# Fitting a nanobody to a mixed surface on a DUF3783 protein

How can one binder satisfy oily side chains, exposed backbone and charged groups all at once? This site on a DUF3783 domain-containing protein from Spirochaetales has all three: methionines M8 and M16, a strand edge from F39 to S41, and an acidic helix carrying E57, E60 and E61.

Target sequence: MNNPVIVMHGFTHEQMISIMRAAKAAAKEAGVDPLSIAFSSSTPTNMEWKLKDLIAEVREEHEYMKKNPPNGGRVV

Starting nanobody: EVQLLESGGGLVQAGDSLRLSCAASGRASSEYSMGWFRQAPGKEREFVAAIDWSGGSTYYADSVKGRFTISRDNAKNTVYLQMNSLKPEDTAIYYCAARSENRVYDFYDPDGYPYWGQGTQVTVSS

This is the structural model for those sequences.
Amino acid sequence: MNNPVIVMHGFTHEQMISIMRAAKAAAKEAGVDPLSIAFSSSTPTNMEWKLKDLIAEVREEHEYMKKNPPNGGRVV
Amino acid sequence: EVQLLESGGGLVQAGDSLRLSCAASGRASSEYSMGWFRQAPGKEREFVAAIDWSGGSTYYADSVKGRFTISRDNAKNTVYLQMNSLKPEDTAIYYCAARSENRVYDFYDPDGYPYWGQGTQVTVSS
């Protein structure tokens, strides 16, 4: 339950990517693992959710991705 | 979570067209952006195309722009890749990938996609 979540609303996709990169750099400088941070974007659908449900969903997918990195066809 | 099944691969000649499909099933509470990636033998997996949940935003690698078209039919939970004017350098295993619209990712980066299909082979002979 310690993994931070950043939720963005009202940005373009390109702006969100730039902000995410800057936030990771600032986190590293502040002693926070940049890979621990889950970044979220508002959507018309999730704007209707309770905040706790959005945070839980974003954390779940972030943890899944960390445990299941893509391995498509590369020799290891 | 989410299960992805690609289809429509095969052997074609240069200049031919081919349409790939990717059917998604699984968790219905999330809206997914979808992408296509490809990997040729001895090369790294590379981005081909992506489409957001609404279908309003599409993205293409420069190498396929103008030849490939990504589209989706949300009633069928299916994404399509129409590949026209195929070239031998398009030969690869084509992978479908998905991510939730709830998360921010760089759509070019395969590390931003948690869910992957098993791939479908496309071979373009000269």
């Amino acid at each position: 339950m310690n993994n931070p979540v950043i939720v963005m609303h009202g940005f373009t996709h390109e702006q969100m990517i730039s902000i995410m990169r800057a936030a990771k750099a600032a986190a590293k400088e502040a002693g926070v693992d940049p890979l621990s941070i889950a970044f979220s974007s508002s959507t018309p659908t999730n704007m209707e959710w309770k905040l706790k449900d959005l945070i839980a969903e974003v954390r779940e997918e972030h943890e899944y991705m960390k445990k299941n990195p893509p391995n498509g066809g590369r020799v290891v | 979570e989410v299960q992805l099944l690609e289809s429509g691969g095969g052997l074609v000649q240069a200049g031919d067209s081919l349409r790939l499909s990717c059917a998604a099933s699984g968790r219905a509470s999330s809206e997914y952006s979808m992408g296509w990636f490809r990997q040729a033998p001895g090369k790294e997996r590379e981005f081909v195309a992506a489409i957001d949940w609404s279908g309003g935003s599409t993205y293409y690698a420069d190498s396929v722009k103008g030849r490939f078209t990504i589209s989706r039919d949300n009633a069928k939970n299916t994404v399509y890749l129409q590949m026209n004017s195929l070239k031998p350098e398009d030969t690869a295993i084509y992978y479908c990938a998905a991510r939730s619209e709830n998360r921010v990712y760089d759509f070019y980066d395969p590390d931003g996609y948690p869910y992957w299909g098993q791939g479908t082979q496309v071979t373009v002979s000269s």

Every structure and binding outcome here is computed, not measured. Numbering runs sequentially along each chain, without an antibody scheme. Each round changes the baseline, the best design so far. Residues belong to the binder unless marked as the target's.

## Round 1: E101→I + Y105→R + F107→Y + P114→Y

In CDR3, E101 grazes target T43, Y105 hydrogen-bonds to target H13 and E61, F107 touches target H13, and P114 rests on the acidic helix. True or false: these changes barely affect binding?

Prediction: False; binding deteriorates sharply. No reliable pose emerges, leaving the cause unclear.

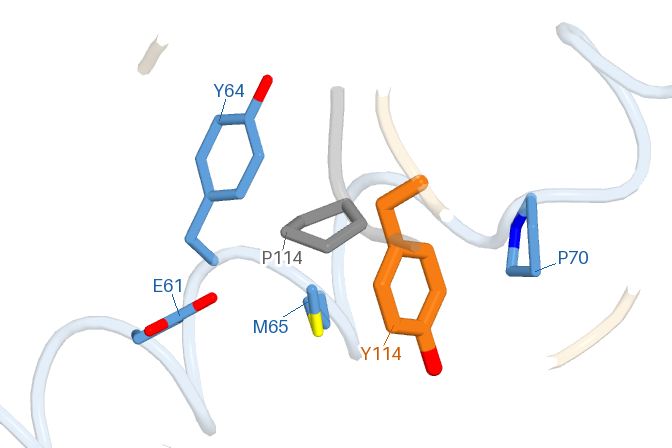
P114→Y near target E61, Y64 and M65, with the old side chain gray, the new one orange and the target blue. Each close-up shows one of several predicted models, with close polar atoms joined by dashes; a bond that most other predictions lack is treated as absent in the text.

## Round 2: S100→G + Y105→N + D106→N + D111→N

S100 and Y105 hydrogen-bond to target E61, D106 pairs with target R21, and D111 brushes target P70. Is stronger binding likely?

Prediction: No, it probably weakens greatly. The pose is uncertain, though neutralizing D106 would remove a salt bridge.

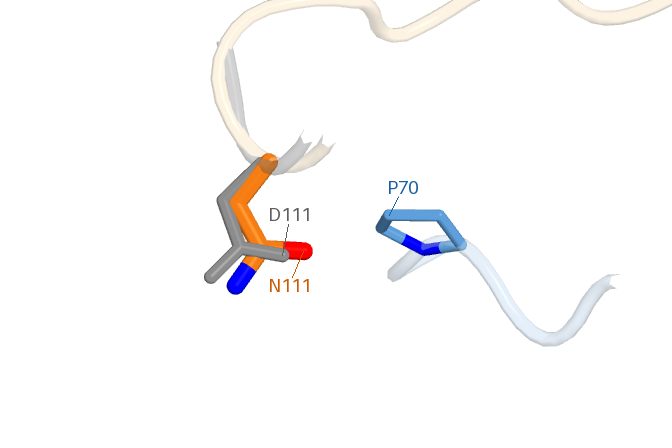
D111→N near target P70, overlaid on the baseline pose.

## Round 3: E31→Q + N102→I

E31 in CDR1 hydrogen-bonds to target T45. N102 bonds to target S40, S41 and N46 and packs against target W49 and L54. Would this variant lose grip?

Prediction: Yes, considerably. No dependable pose appears; one possible cost is that isoleucine's side chain cannot hydrogen-bond.

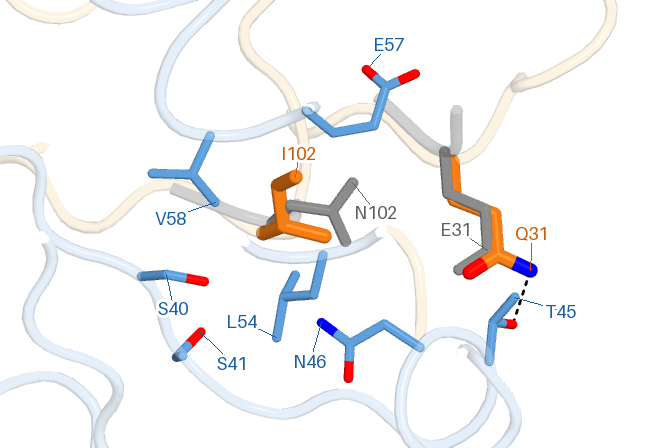
N102→I + E31→Q with target S40, S41, T45 and N46.

## Round 4: E31→L + N102→Y + R103→T + P114→D

E31 and N102 bond to target T45 and N46, respectively. R103 forms a salt bridge with target E61, which P114 also touches. True or false: binding hardly changes?

Prediction: False; it falls steeply, with no trustworthy pose. Tyrosine may crowd position 102, and the acidic helix may repel aspartate.

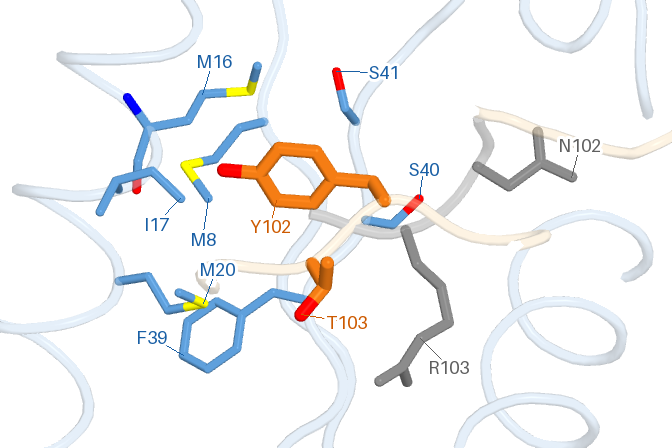
N102→Y + R103→T on the baseline pose, near target M16, F39 and S40.

## Round 5: E31→R + R103→T + V104→F + P114→Y

E31 contacts target T45, while R103 and P114 meet the acidic helix. V104 packs against target M8 and M16 and pairs backbones with target F39. Should binding strengthen?

Prediction: No, it probably weakens. R31 and Y114 keep similar contacts, while T103 loses the salt bridge. F104 reaches further, to target H13, I17 and M20, but Y105 loses its bond to target H13, suggesting that bulk shifts the loop.

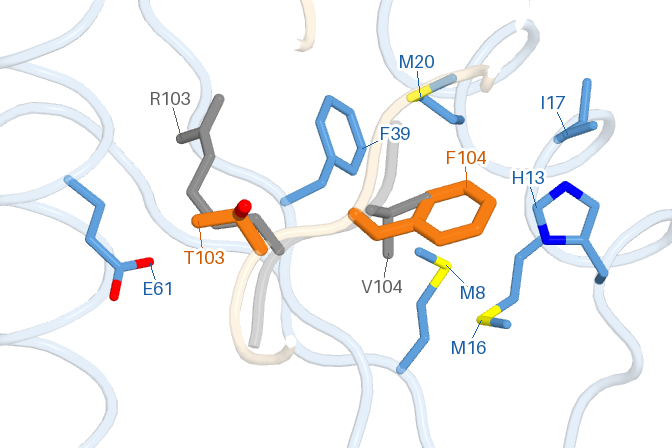
V104→F + R103→T with target M16, M20, F39 and E61.

## Round 6: E31→R + E101→M + Y105→H + F107→L

E31 bonds to target T45, E101 skims the target strand, and Y105 and F107 meet target H13. Would the grip loosen?

Prediction: Yes. M101 gains a backbone bond to target S41 and L107 retains its contact, but R31 and H105 barely reach the target. V104 also slips from target M8, so the loop may sit less snugly.

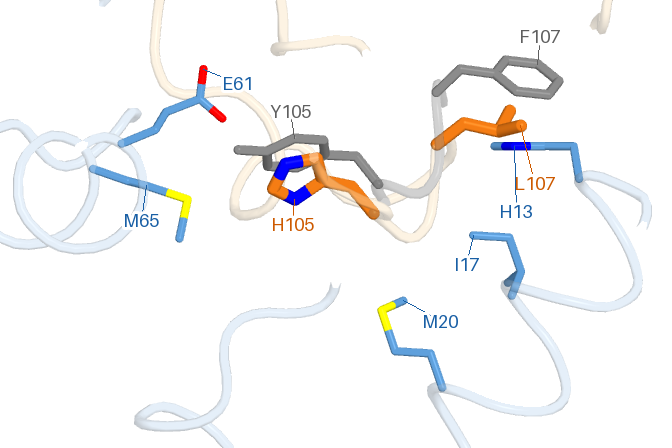
Y105→H + F107→L near target H13, I17 and E61.

## Round 7: D111→K + Y115→L

D111 grazes target M65 and P70. Y115 bonds to target E61 and leans on target Y64. True or false: binding changes very little?

Prediction: True. K111 remains peripheral and L115 has no lasting contact, suggesting that the tyrosine's hydrogen bond is dispensable. The baseline stays.

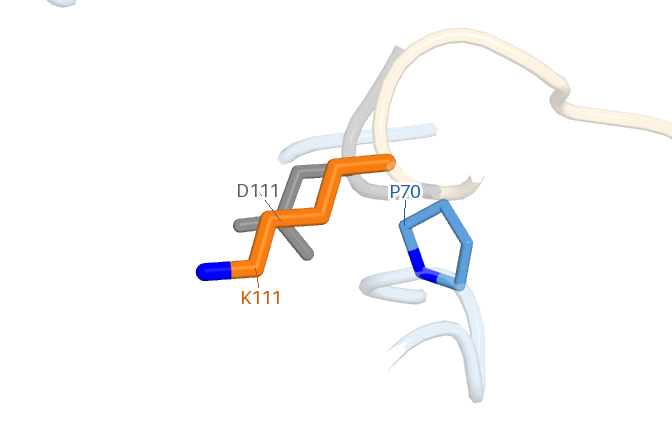
D111→K beside target P70.

## Round 8: R27→Q + S100→Y

R27 in CDR1 forms salt bridges with target E57 and E60, and the S100 backbone bonds to target E61. Is tighter binding likely?

Prediction: No, it probably becomes much weaker. With no convincing pose, lost charge pairing and crowding at 100 are both plausible causes.

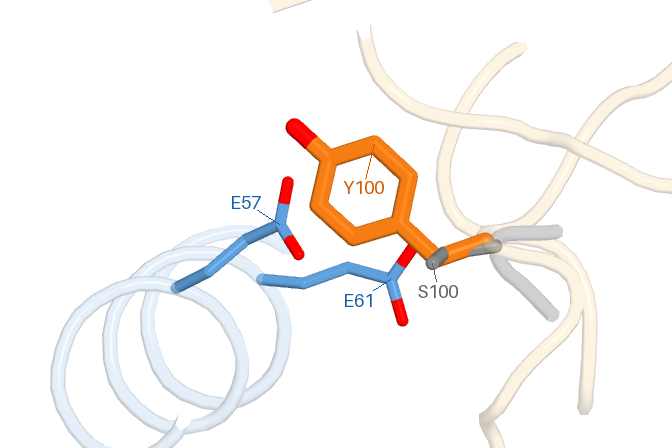
S100→Y near target E57 and E61.

## Round 9: Y59→M + S100→H + D111→M + G112→M

S100 bonds to target E61. Y59 in CDR2 grazes target H13, while D111 and G112 brush target M65. Would this variant lose its hold?

Prediction: Yes, it would loosen. H100 keeps the backbone bond and M111 packs against target P70, but the other new methionines contribute little contact. E31 leaves target T45, perhaps because the added bulk shifts the fit.

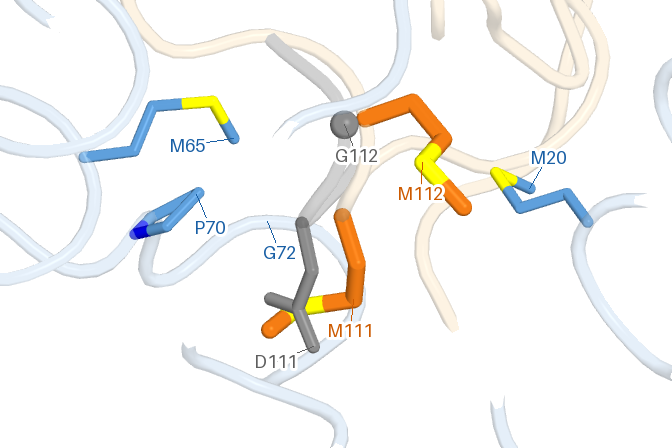
D111→M + G112→M near target M20, M65 and P70.

## Round 10: Y59→L + S100→D + P114→E + Y115→K

Y59 skims target H13; the other three all contact target E61. True or false: binding stays much the same?

Prediction: False; it deteriorates badly. The pose is unresolved, but two new acids beside a glutamate would plausibly be repelled.

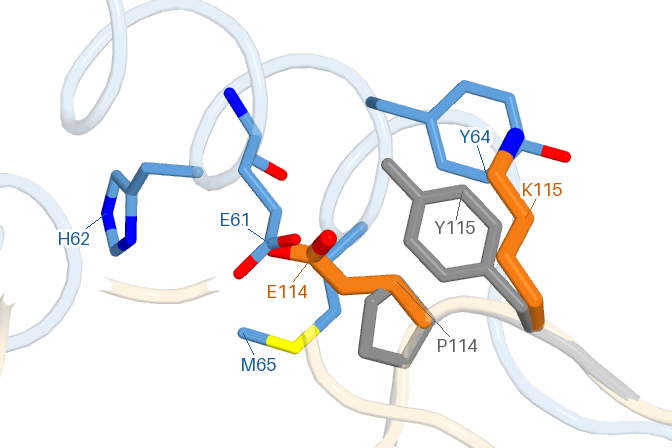
P114→E + Y115→K on the baseline pose, near target E61, Y64 and M65.

## Round 11: S100→T + Y113→Q + Y115→D

S100 and Y115 bond to target E61, and Y113 grazes target M65. Is this likely to strengthen binding?

Prediction: No, it probably weakens it greatly. No credible pose results; again, an acid placed near target E61 is one suspect.

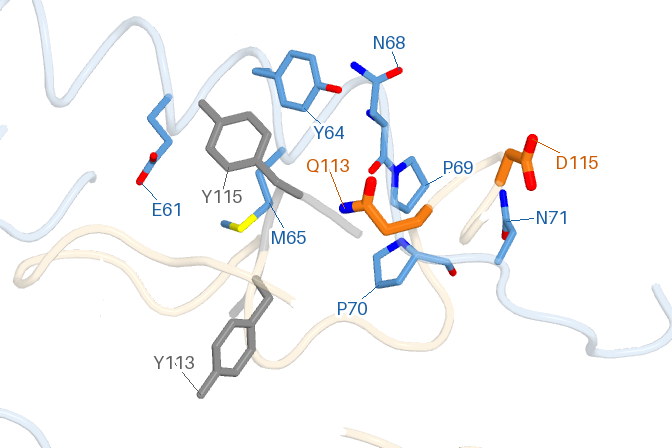
Y115→D + Y113→Q on the baseline pose, near target E61, Y64 and M65.

## Round 12: R99→K + R103→K + V104→I + D106→E

R99 grazes target H13 and E61. R103 and D106 pair with target E61 and R21, respectively, and V104 sits against target M8 and M16. Would the grip slacken?

Prediction: Yes. K103 loses its salt bridge, E106 keeps its own, and I104 adds target M20. Most contacts survive, so they explain the decline poorly.

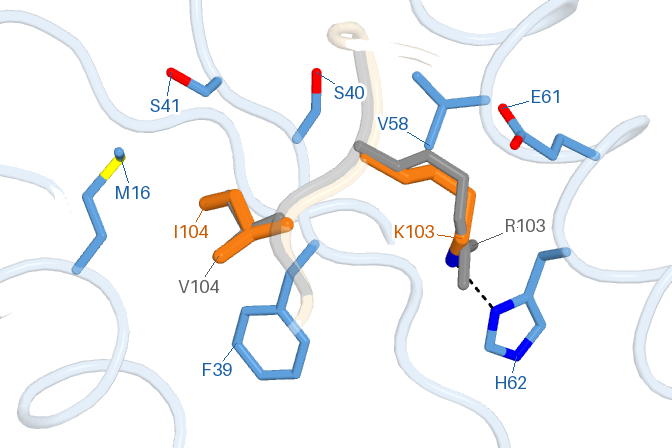
V104→I + R103→K with target M16, F39, E61 and H62.

## Round 13: R99→V + D111→N

Both old residues touch lightly, R99 at target H13 and E61, D111 at target M65 and P70. True or false: binding barely moves?

Prediction: False; it improves, and this becomes the baseline. Both positions stay marginal, but W53 now packs against target T43 and P44, and S100 gains a bond to target E61, while E31 leaves target T45. The benefit may be indirect, through how the loops settle.

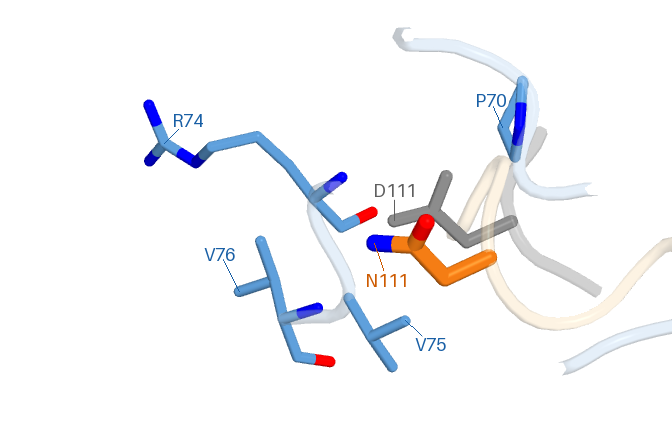
D111→N near target P70, R74 and V75.

## Round 14: E31→N + S57→L + T58→I + P110→E

Only P110 touches the target, lightly, at its P70. Is binding likely to strengthen?

Prediction: Yes, and all four changes carry forward. L57 in CDR2 packs against target H13, while E110 packs against target P70 and forms a salt bridge with target R74. These added edge contacts may explain the gain, since N31 and I58 touch little or nothing.

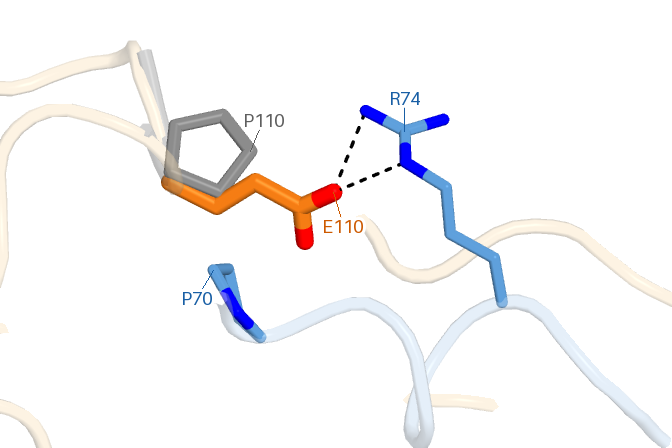
P110→E with target P70 and R74.

## Round 15: L57→H + E101→N + N102→V + F107→N

L57 and F107 rest on target H13, E101 now bonds to target T43, and N102 to target N46. Would this variant lose grip?

Prediction: Yes, severely. H57 loses contact, and N107 trades packing for a hydrogen bond. N101 and V102 still pack but drop their bonds to target T43 and N46, which may matter more.

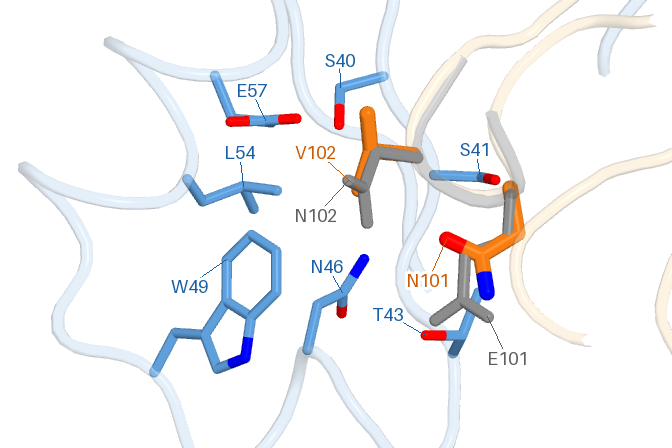
N102→V + E101→N with target T43, N46, W49 and L54.

## Round 16: N102→S + R103→V

N102 both hydrogen-bonds and packs, while R103 engages target E61, H62 and M65. True or false: binding is little affected?

Prediction: False; it deteriorates. S102 keeps the hydrogen bonds but loses target W49 and L54, and V103 makes only glancing contact. Both may be too short.

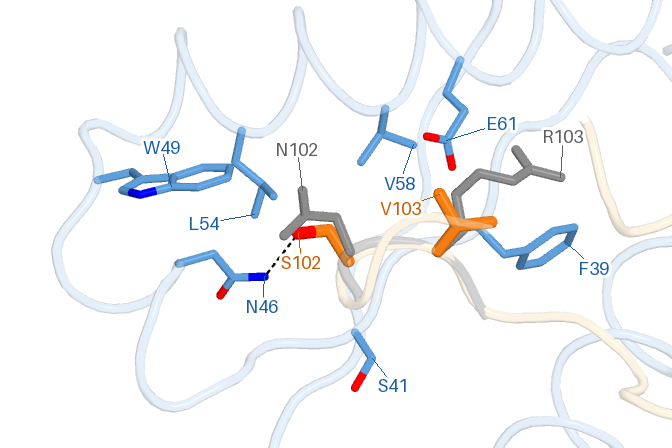
N102→S + R103→V with target N46, W49, L54 and E61.

## Round 17: F107→Y + E110→H + Y113→G

F107 touches target H13, E110 pairs with target R74, and Y113 grazes target M65. Should binding strengthen?

Prediction: No, it probably weakens. Y107 keeps its contact, but H110 and G113 lose theirs. The missing acid, or a floppier loop with glycine, could be responsible.

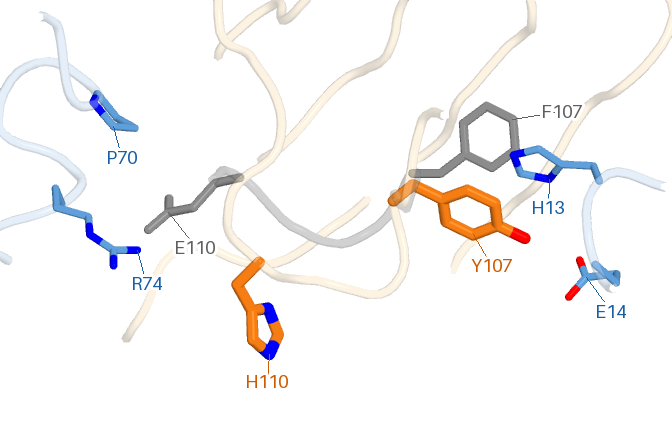
F107→Y + E110→H near target H13, P70 and R74.

## Round 18: N102→A + E110→F + P114→M + Y115→H

N102 bonds to target N46, E110 pairs with target R74, and P114 and Y115 lie on the acidic helix. Would the hold loosen?

Prediction: Yes, greatly. A102 retains only backbone bonds, F110 packs without a salt bridge, and H115 loses target E61, though M114 keeps its contacts. The losses probably add up.

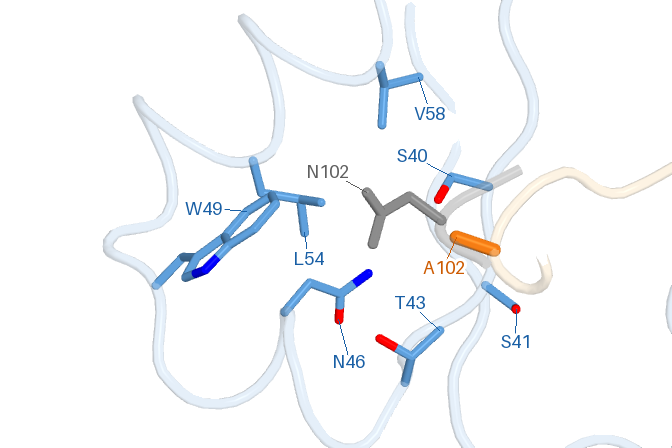
N102→A with target S40, S41, N46 and W49.

## Round 19: S30→I + R103→L + Y105→V

S30 has no stable contact, R103 pairs with target E61, and Y105 now bonds to target H13 through its backbone alone. True or false: binding changes very little?

Prediction: False; it improves, giving a new baseline. I30 reaches target W49, L103 packs against target V58 and E61, and V105 keeps the backbone bond. V104 regains target M8. Better nonpolar packing may outweigh the lost salt bridge and the bonds dropped from N102 to target S41 and Y115 to target E61.

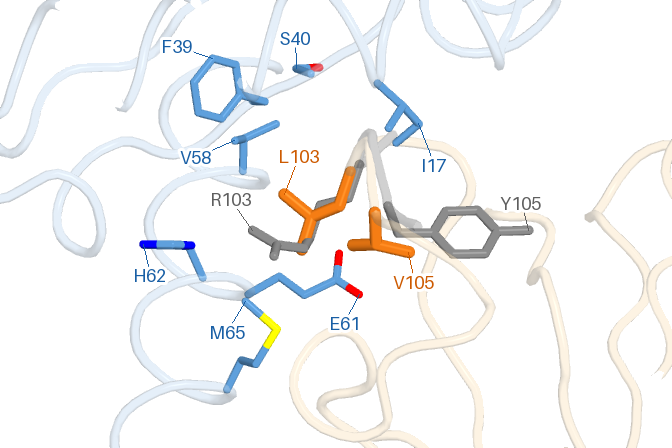
R103→L + Y105→V with target I17, V58, E61 and H62.

## What this target wants

The best design combines rounds 13, 14 and 19. It is predicted to bind far better than the start, with a confidently modelled interface.

Final nanobody: EVQLLESGGGLVQAGDSLRLSCAASGRASINYSMGWFRQAPGKEREFVAAIDWSGGLIYYADSVKGRFTISRDNAKNTVYLQMNSLKPEDTAIYYCAAVSENLVVDFYDENGYPYWGQGTQVTVSS

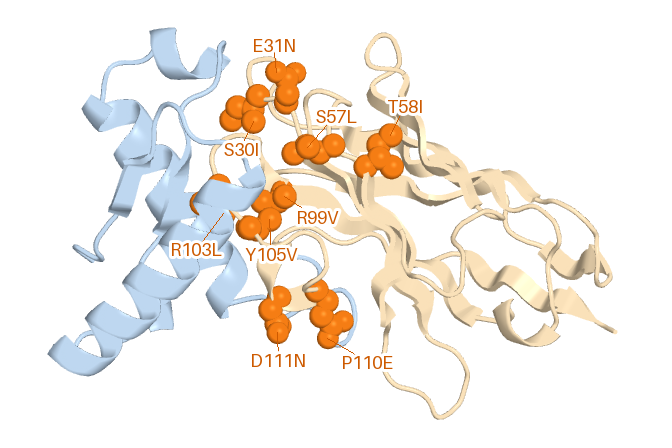
The final complex, target pale blue and binder pale orange, with changed side chains as orange spheres.

Changes always come in groups, so preferences at single positions are inferences. The predictions favor a CDR3 anchored along the target strand. Asparagine at 102 both bonds to target N46 and packs against target W49 and L54, while a compact valine at 104 fits against target M8 and M16 and pairs backbones with target F39. Every variant replacing either fares worse.

Along the acidic helix, the predictions favor a small serine at 100, proline at 114 and leucine at 103, where a positive charge appears unnecessary. Valine suffices at 105, whose backbone makes the bond. R27 and D106 supply salt bridges to target E57 and R21. At the edges, nonpolar side chains suit target W49 (I30) and H13 (L57 and F107). E110 packs against target P70, although its salt bridge is absent from the final model.

The predictions argue against acids near target E61, extra bulk at 100 or 104, and any side chain at 102 that offers only packing or only hydrogen bonds.